Substitutions in an antibody against a Clostridium helix-turn-helix protein

The target was a helix-turn-helix domain protein from Clostridium: MLKEERMKLKIAQNKMAKKLLISNCYLCKLENHPDLCNPPVKLILKLSKELEIEHTKIYLHFVESIQKE

The starting binder was an antibody Fv: VH: QVQLVESGGGVVRPGRSLRLSCAASGFTFSKRNMNWVRQAPGKGLEWVAYISYNGNQIYYRDSVKGRFTISRDDSKNTLYLQMNSLRTEDTAVYYCARALGIKLEGITYIYGLNVWGLGTTVTVSS VL: DIVMTQSPLSLSVTPGEPASISCRSSQSLLHKIGFNFLDWYLQKPGHSPQLLIYLATNRFSGVPDRFSGSGSGTEYTLKISRVEAEDVGVYYCMQGLQYPLTFGQGTKLEIK

A model of the two together, with the target as the first chain:
Amino acid sequence: MLKEERMKLKIAQNKMAKKLLISNCYLCKLENHPDLCNPPVKLILKLSKELEIEHTKIYLHFVESIQKE
Amino acid sequence: QVQLVESGGGVVRPGRSLRLSCAASGFTFSKRNMNWVRQAPGKGLEWVAYISYNGNQIYYRDSVKGRFTISRDDSKNTLYLQMNSLRTEDTAVYYCARALGIKLEGITYIYGLNVWGLGTTVTVSS
Amino acid sequence: DIVMTQSPLSLSVTPGEPASISCRSSQSLLHKIGFNFLDWYLQKPGHSPQLLIYLATNRFSGVPDRFSGSGSGTEYTLKISRVEAEDVGVYYCMQGLQYPLTFGQGTKLEIK
Repeated sequence: MLKEERMKLKIAQNKMAKKLLISNCYLCKLENHPDLCNPPVKLILKLSKELEIEHTKIYLHFVESIQKE
Repeated sequence: QVQLVESGGGVVRPGRSLRLSCAASGFTFSKRNMNWVRQAPGKGLEWVAYISYNGNQIYYRDSVKGRFTISRDDSKNTLYLQMNSLRTEDTAVYYCARALGIKLEGITYIYGLNVWGLGTTVTVSS
Repeated sequence: DIVMTQSPLSLSVTPGEPASISCRSSQSLLHKIGFNFLDWYLQKPGHSPQLLIYLATNRFSGVPDRFSGSGSGTEYTLKISRVEAEDVGVYYCMQGLQYPLTFGQGTKLEIK
């Protein structure tokens, strides 16, 4: 979800990490291992702004990654 | 295969007891919030009880509170509903259902009862 | 308790035509974070209920895209863009915001 939406906007991962004020490593984890992440609401709102996605969809993405069977 | 299978239904007189079981398979039962939902003959769906994954949050509809007890045994992947002092209005098909959960500001809400069992029939009649 | 009221209670639809089912709650189901705690379920004849839509607008996995949910606060709508024979059954809305969880009374969908 997050990786695909960032790539649609043609933004490099390192550039997006700068915009979000997080490390490249943490953004990589958010994109590839959402089930291991618990981002705070403030970061979800920044992701929503930069990716042009409703924050509730981003919130659900992380919640549902943990609940996958 | 993700599956829920209820058992323990039957025909009993008012005032008697039954214990329903719901056997879970194909998923990590100990991580899931569970519900009982019932449906009287020809009627709609009615939520009965909830138990959280860790057993620390339990809720009942008012009409069964004090008579019914929801419980879980994670070592057996089984959800239970102990039904005491049964009344004719408890006559229904009883479903167990697995819920999705979301934590918002320290409170866990359920949304989407995404796996349902086949149901077990409880008939309470004179 | 939050009362859920469905309209209509019965609906007869020609195959290929759209259908719309409304659900009204006695209190807002909108959480301040932005989630509407409203689900839609279908119970086909002789079967257990199945989840269609969760949190007002999200299609559950495997649900055809002809089903869509909308609404916020106290008013919600389930739409079927083109009704098919397999869509026959009783549709329920449910609120998940507060206990006791409560369902609407159901809407029976039939094919003309």

The site lay mainly on a helical stretch of the target, from H55 to Q67, and ended in a loop at E69. Antibody residues are marked heavy or light and numbered sequentially along each chain; unmarked residues belong to the target. All structures, and all judgments of whether binding rose, fell or held, were computed rather than measured. Each step was made on, and compared with, the best design so far, called the reference.

The first step, heavy Y111P, replaced a CDR-H3 tyrosine that hydrogen-bonded to Q67. Due to this substitution, the predicted interaction was severely undermined, and the reference stood. The variant could not be placed reliably on the target. Proline lacks the hydroxyl and restricts the backbone, so it may have cost both the bond and the loop's shape.

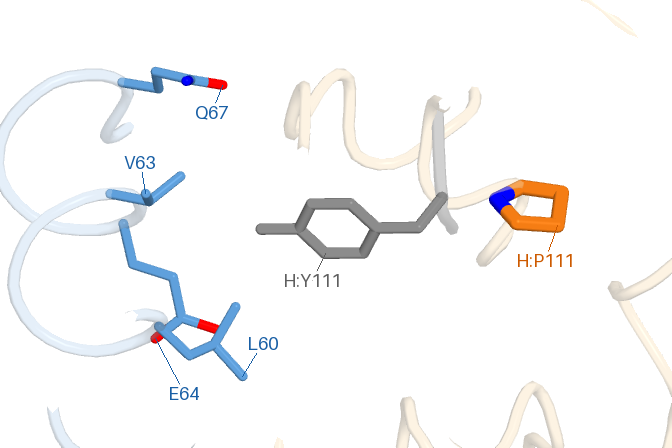
Heavy Y111P is shown with the old side chain gray, the new one orange, and target L60, V63, E64 and Q67 blue. In every panel, a dashed line is a polar contact in that particular model; only those that persist from model to model count as bonds in the text.

Step two paired heavy R98Y, at a CDR-H3 position without lasting target contact, with light Y54F, at a framework tyrosine that lay against E64 and hydrogen-bonded to it. The predicted effect was weaker binding, and the pair was dropped. No dependable pose emerged, leaving it unclear whether the lost charge or the lost hydroxyl mattered.

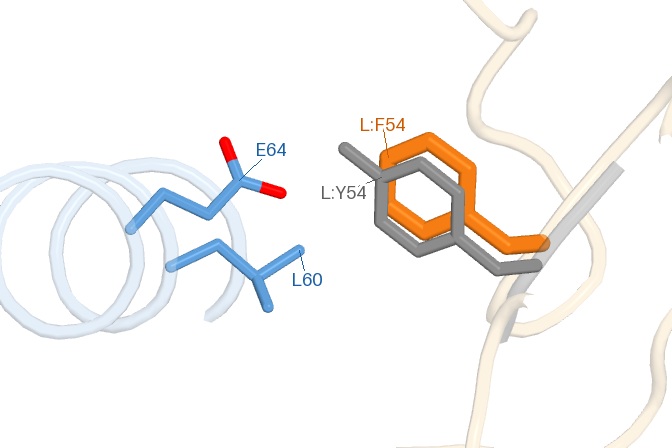
Light Y54F is shown with target L60 and E64.

Step three combined heavy R32H and light L55S. The CDR-H1 arginine had hydrogen-bonded to the backbone of Q67 and formed a salt bridge with E69, while the CDR-L2 leucine rested on L60. Under these substitutions, modelled binding was far worse, and neither was kept. The pose was uncertain, but shorter side chains may have loosened a polar and a hydrophobic contact at once.

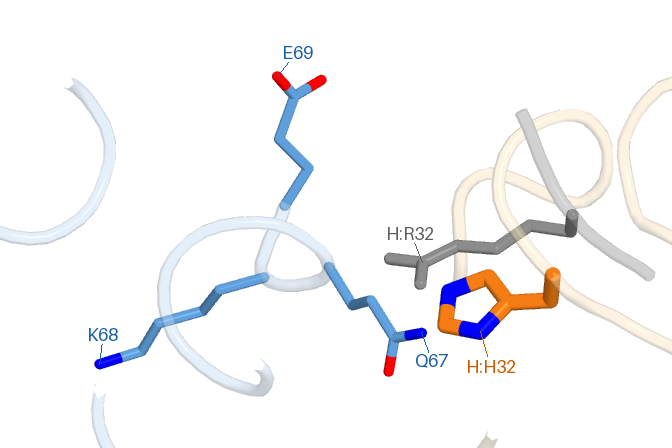
Heavy R32H is shown with target Q67, K68 and E69.

Step four, heavy G101I, replaced a CDR-H3 glycine whose backbone hydrogen-bonded to Q67. The thing to know about this substitution is that it greatly strengthened the predicted interaction, and the variant became the reference. The backbone bond persisted, and the new contacts appeared elsewhere: heavy V2 met E69, heavy R98 formed a salt bridge with it, and heavy Y111 settled against V63, although heavy T28 lost its backbone bond to E69. Isoleucine is much less flexible than glycine and may have steadied the loop in a shape that positioned other residues well.

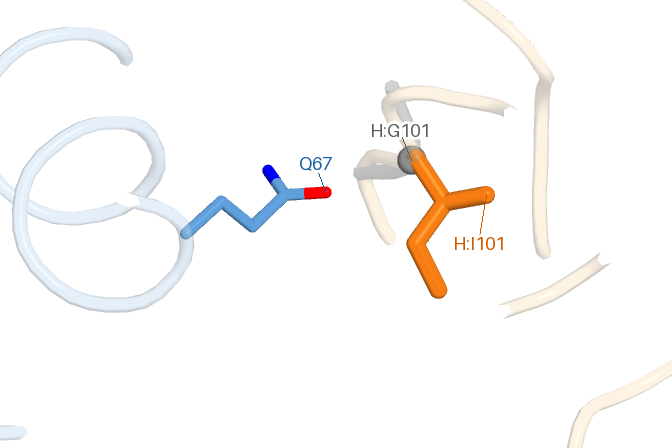
Heavy G101I is shown with target Q67.

Step five made heavy R32S and light N58P. The arginine lay against Q67 and bonded to its backbone, whereas the CDR-L2 asparagine only grazed L60. In the model, the pair rendered the antibody less sticky toward the target and was discarded. Proline still grazed L60, but serine held no lasting contact, and heavy V2 left E69. Serine was probably too short to reach Q67, though proline may have contributed.

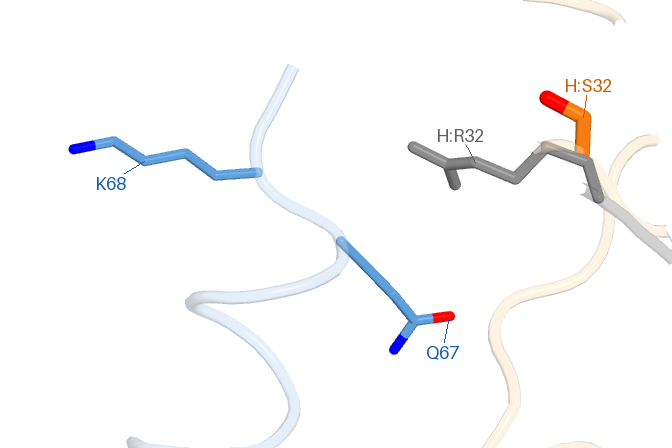
Heavy R32S is shown with target Q67 and K68.

Step six joined heavy I101G, at the backbone bond to Q67, with heavy L104Q, at a CDR-H3 leucine resting on Y59. So edited, the antibody was expected to bind much less strongly, and the reference stayed. No reliable pose was found. Restoring glycine presumably undid the earlier gain, so any separate cost of the polar glutamine could not be read.

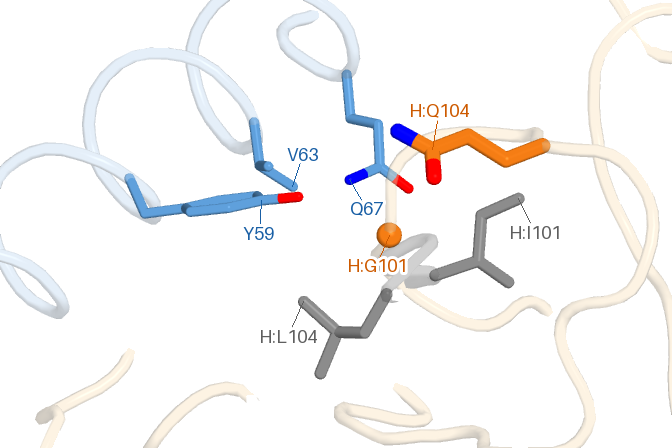
Heavy L104Q and I101G are overlaid on the earlier design's pose, with target Y59, V63 and Q67.

Step seven, heavy I102Y, changed a CDR-H3 isoleucine that sat against Y59 and V63. Due to the tyrosine, the computed interaction was badly undermined, and isoleucine was retained. The variant's placement was uncertain. Those target residues lie one helical turn apart, and the surface between them may have been too confined for a large ring.

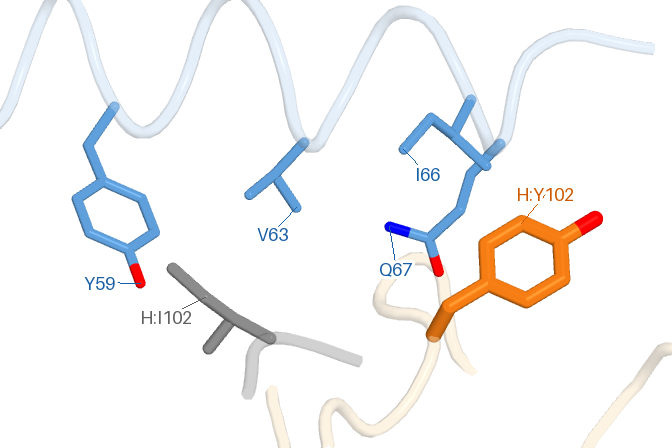
Heavy I102Y is overlaid on the earlier design's pose, with target Y59, V63, I66 and Q67.

Step eight, light L55W, enlarged the leucine touching L60. The predicted effect was much weaker binding, so it was rejected. With no trustworthy pose, crowding was only a plausible explanation. Alongside the serine in step three, it hinted that a medium-sized hydrophobic residue fitted best.

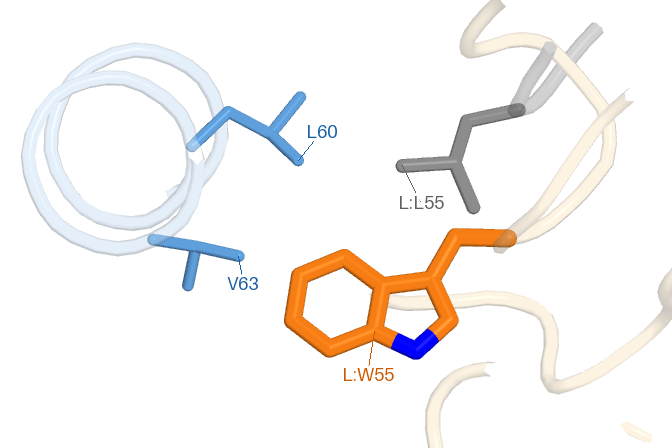
Light L55W is shown with target L60 and V63.

Step nine, light F35R, replaced a CDR-L1 phenylalanine lying on T56 and Y59. Under this substitution, predicted binding was far worse, and the reference held. The complex could not be modelled with confidence. A flexible, charged side chain was probably a poor replacement for a flat, nonpolar ring, since burying a charge is costly.

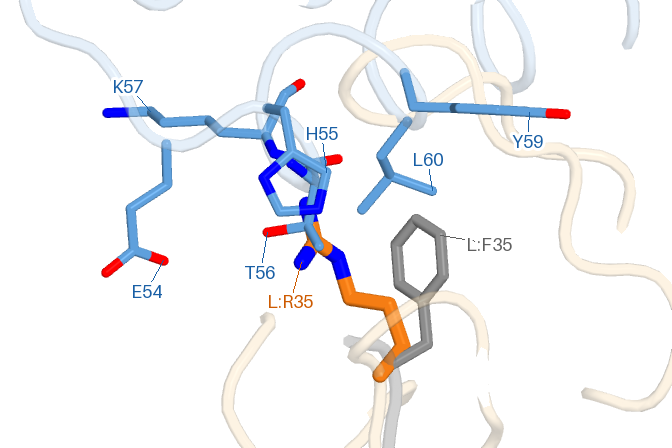
Light F35R is overlaid on the earlier design's pose, with target residues including T56, Y59 and L60.

Step ten brought light I33F and light Y99W. The CDR-L1 isoleucine had a backbone hydrogen bond to H55, and the CDR-L3 tyrosine had no consistent target contact. The point to note is that the pair strengthened the modelled interaction, and both joined heavy I101 in the reference. Phenylalanine kept the backbone bond and added packing against V41, H55, T56 and Y59, while tryptophan gained no lasting contact. The added packing was a plausible cause, but neither substitution was tried alone on that reference.

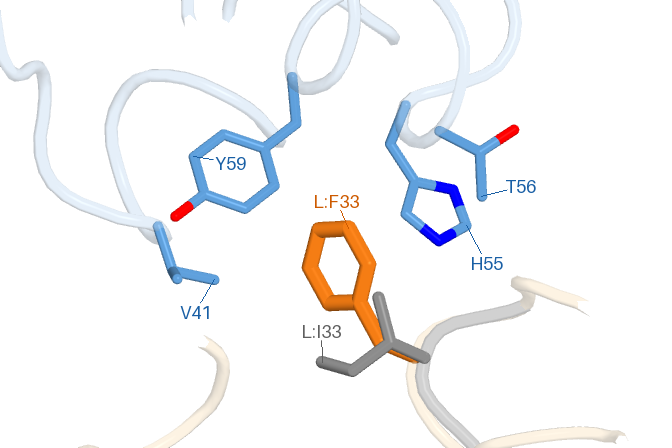
Light I33F is shown with target V41, H55, T56 and Y59.

Step eleven combined heavy L100Y, at a CDR-H3 leucine touching Q67, with heavy I102A, at the isoleucine spanning Y59 and V63. In the prediction, they made the antibody far less sticky and were set aside. Tyrosine still touched Q67, but alanine reached only Y59. Heavy Y111 also lost V63, and heavy V2 and R98 lost their packing and salt bridge, respectively, with E69. Uncovering V63 may have hurt, as may the bulkier tyrosine.

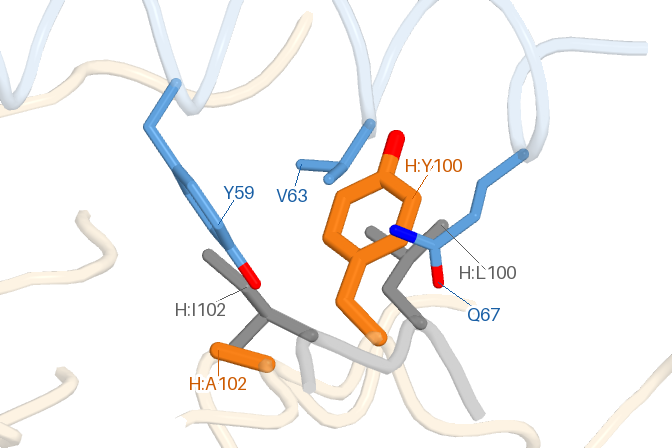
Heavy I102A and L100Y are shown with target Y59, V63 and Q67.

Step twelve, heavy R32L, changed only the arginine that held Q67. With this substitution, the antibody was expected to bind less strongly, so arginine stayed. Leucine made no stable contact, although heavy F27 now met E69 and heavy R98 bonded to the Q67 backbone. These gains apparently did not make up for losing a long hydrogen-bond donor.

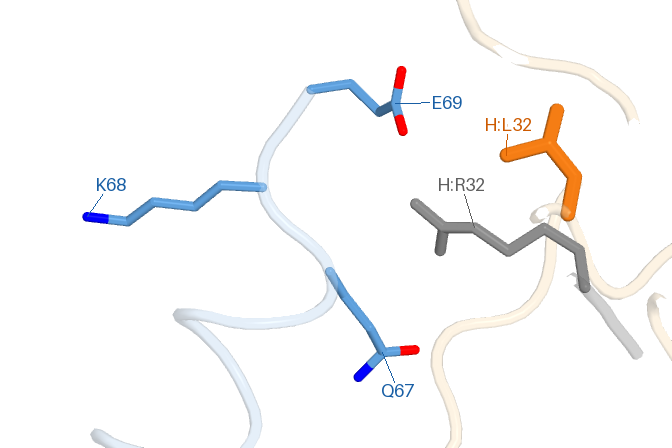
Heavy R32L is shown with target Q67, K68 and E69.

Step thirteen made heavy R32K, at that same Q67 contact, and light N58S, at the asparagine brushing L60. Due to the pair, the predicted interaction was undermined, and neither was adopted. Serine still brushed L60. Lysine formed a salt bridge with E69 instead of holding Q67, while heavy R98 lost its own bridge there and heavy V2 lost contact. Positive charge alone seemed insufficient, with the caveat that two positions had changed.

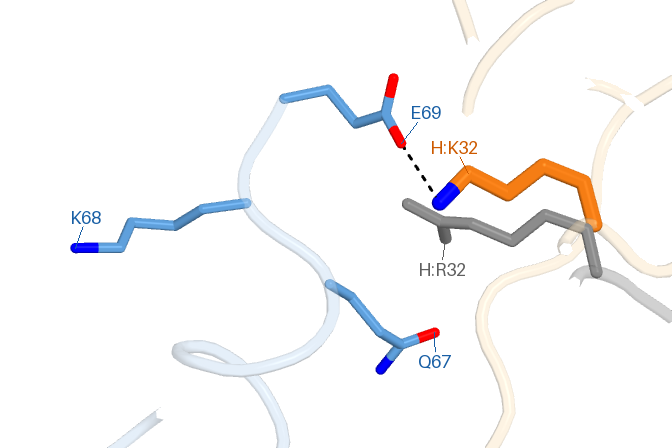
Heavy R32K is shown with target Q67, K68 and E69.

Step fourteen paired heavy R32Q with heavy I102M, altering the contacts with Q67 and with Y59 and V63. The computed effect was much weaker binding, and the reference remained. Glutamine found no steady partner, while methionine retained both of isoleucine's. Heavy V2 lost E69, and light F33 lost T56. The drop exceeded that for heavy R32L, suggesting that isoleucine's branched shape might also have mattered.

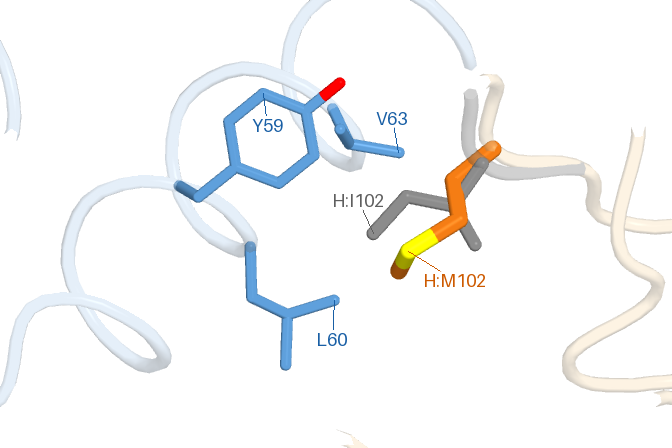
Heavy I102M is shown with target Y59, L60 and V63.

Step fifteen tried light Y54F alone, removing the hydroxyl from the tyrosine bonded to E64. Under this substitution, modelled binding was essentially unaffected, and the reference kept tyrosine. Phenylalanine lay against both L60 and E64, while heavy V2 left E69. The hydrogen bond thus seemed dispensable, perhaps offset by packing. This cast suspicion on heavy R98Y in step two, although the reference had since changed.

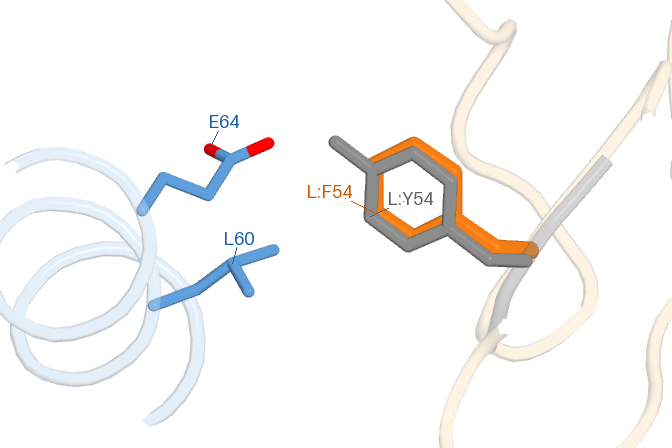
Light Y54F is shown with target L60 and E64.

Step sixteen made heavy I101G and light F33I, reverting the residue bonded to Q67 and the ring covering V41, H55, T56 and Y59. The main finding was a greatly weakened predicted interaction, and both reversions were dropped. Both backbone bonds survived, but light I33 packed only against Y59. Heavy T28 and R32 again engaged E69 in place of heavy V2 and the heavy R98 salt bridge, and heavy L100 left Q67. Light W99, the only remaining change from the start, apparently could not sustain the gains.

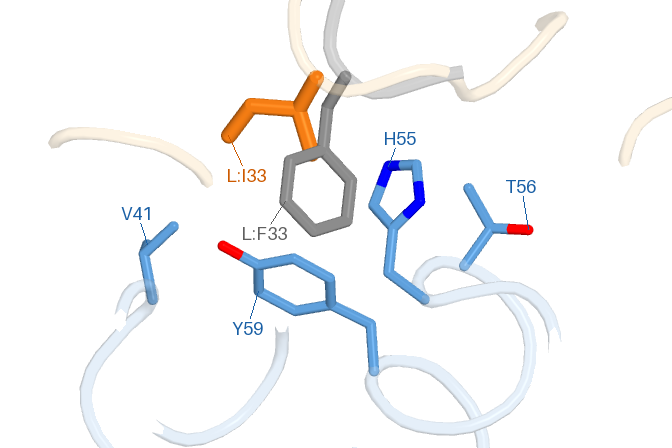
Light F33I is shown with target V41, H55, T56 and Y59.

Step seventeen, heavy L100R, replaced the leucine resting on Q67. In the model, it rendered the antibody far less sticky and was not kept. Arginine formed a salt bridge with E64 but left Q67, and packing was lost between heavy V2 and E69, light F35 and L60, and light Y54 and E64. One new charge pair probably could not repay that disruption.

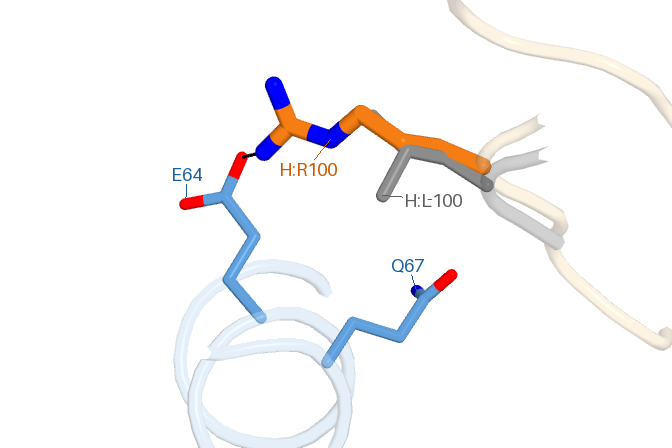
Heavy L100R is shown with target E64 and Q67.

The best design overall came from step ten and carried heavy G101I, light I33F and light Y99W. It had a confidently modelled interface and was predicted to bind far better than the start: VH: QVQLVESGGGVVRPGRSLRLSCAASGFTFSKRNMNWVRQAPGKGLEWVAYISYNGNQIYYRDSVKGRFTISRDDSKNTLYLQMNSLRTEDTAVYYCARALIIKLEGITYIYGLNVWGLGTTVTVSS VL: DIVMTQSPLSLSVTPGEPASISCRSSQSLLHKFGFNFLDWYLQKPGHSPQLLIYLATNRFSGVPDRFSGSGSGTEYTLKISRVEAEDVGVYYCMQGLQWPLTFGQGTKLEIK

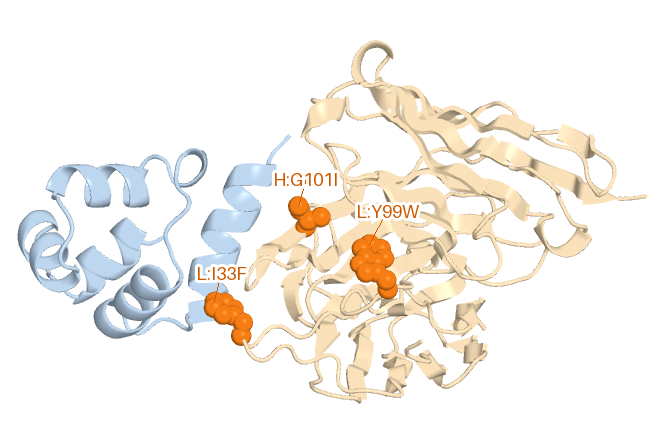
The final complex is shown with the target pale blue, the antibody pale orange, and side chains that differ from the start as orange spheres.

Taken together, the predictions favored close-fitting hydrophobic residues along the target helix: aromatic rings at light 33 and 35 around T56 and Y59, leucine at light 55 on L60, isoleucine at heavy 102 across Y59 and V63, and leucine at heavy 104 on Y59. Around Q67 they favored leucine at heavy 100, isoleucine over glycine at heavy 101, tyrosine at heavy 111 and arginine at heavy 32, with heavy R98 pairing with E69. Light 54 accepted either tyrosine or phenylalanine beside E64. They argued against proline at heavy 111, large rings at heavy 102 or light 55, shorter replacements for heavy R32, and arginine at the packing positions light 35 and heavy 100, even where it offered a new salt bridge.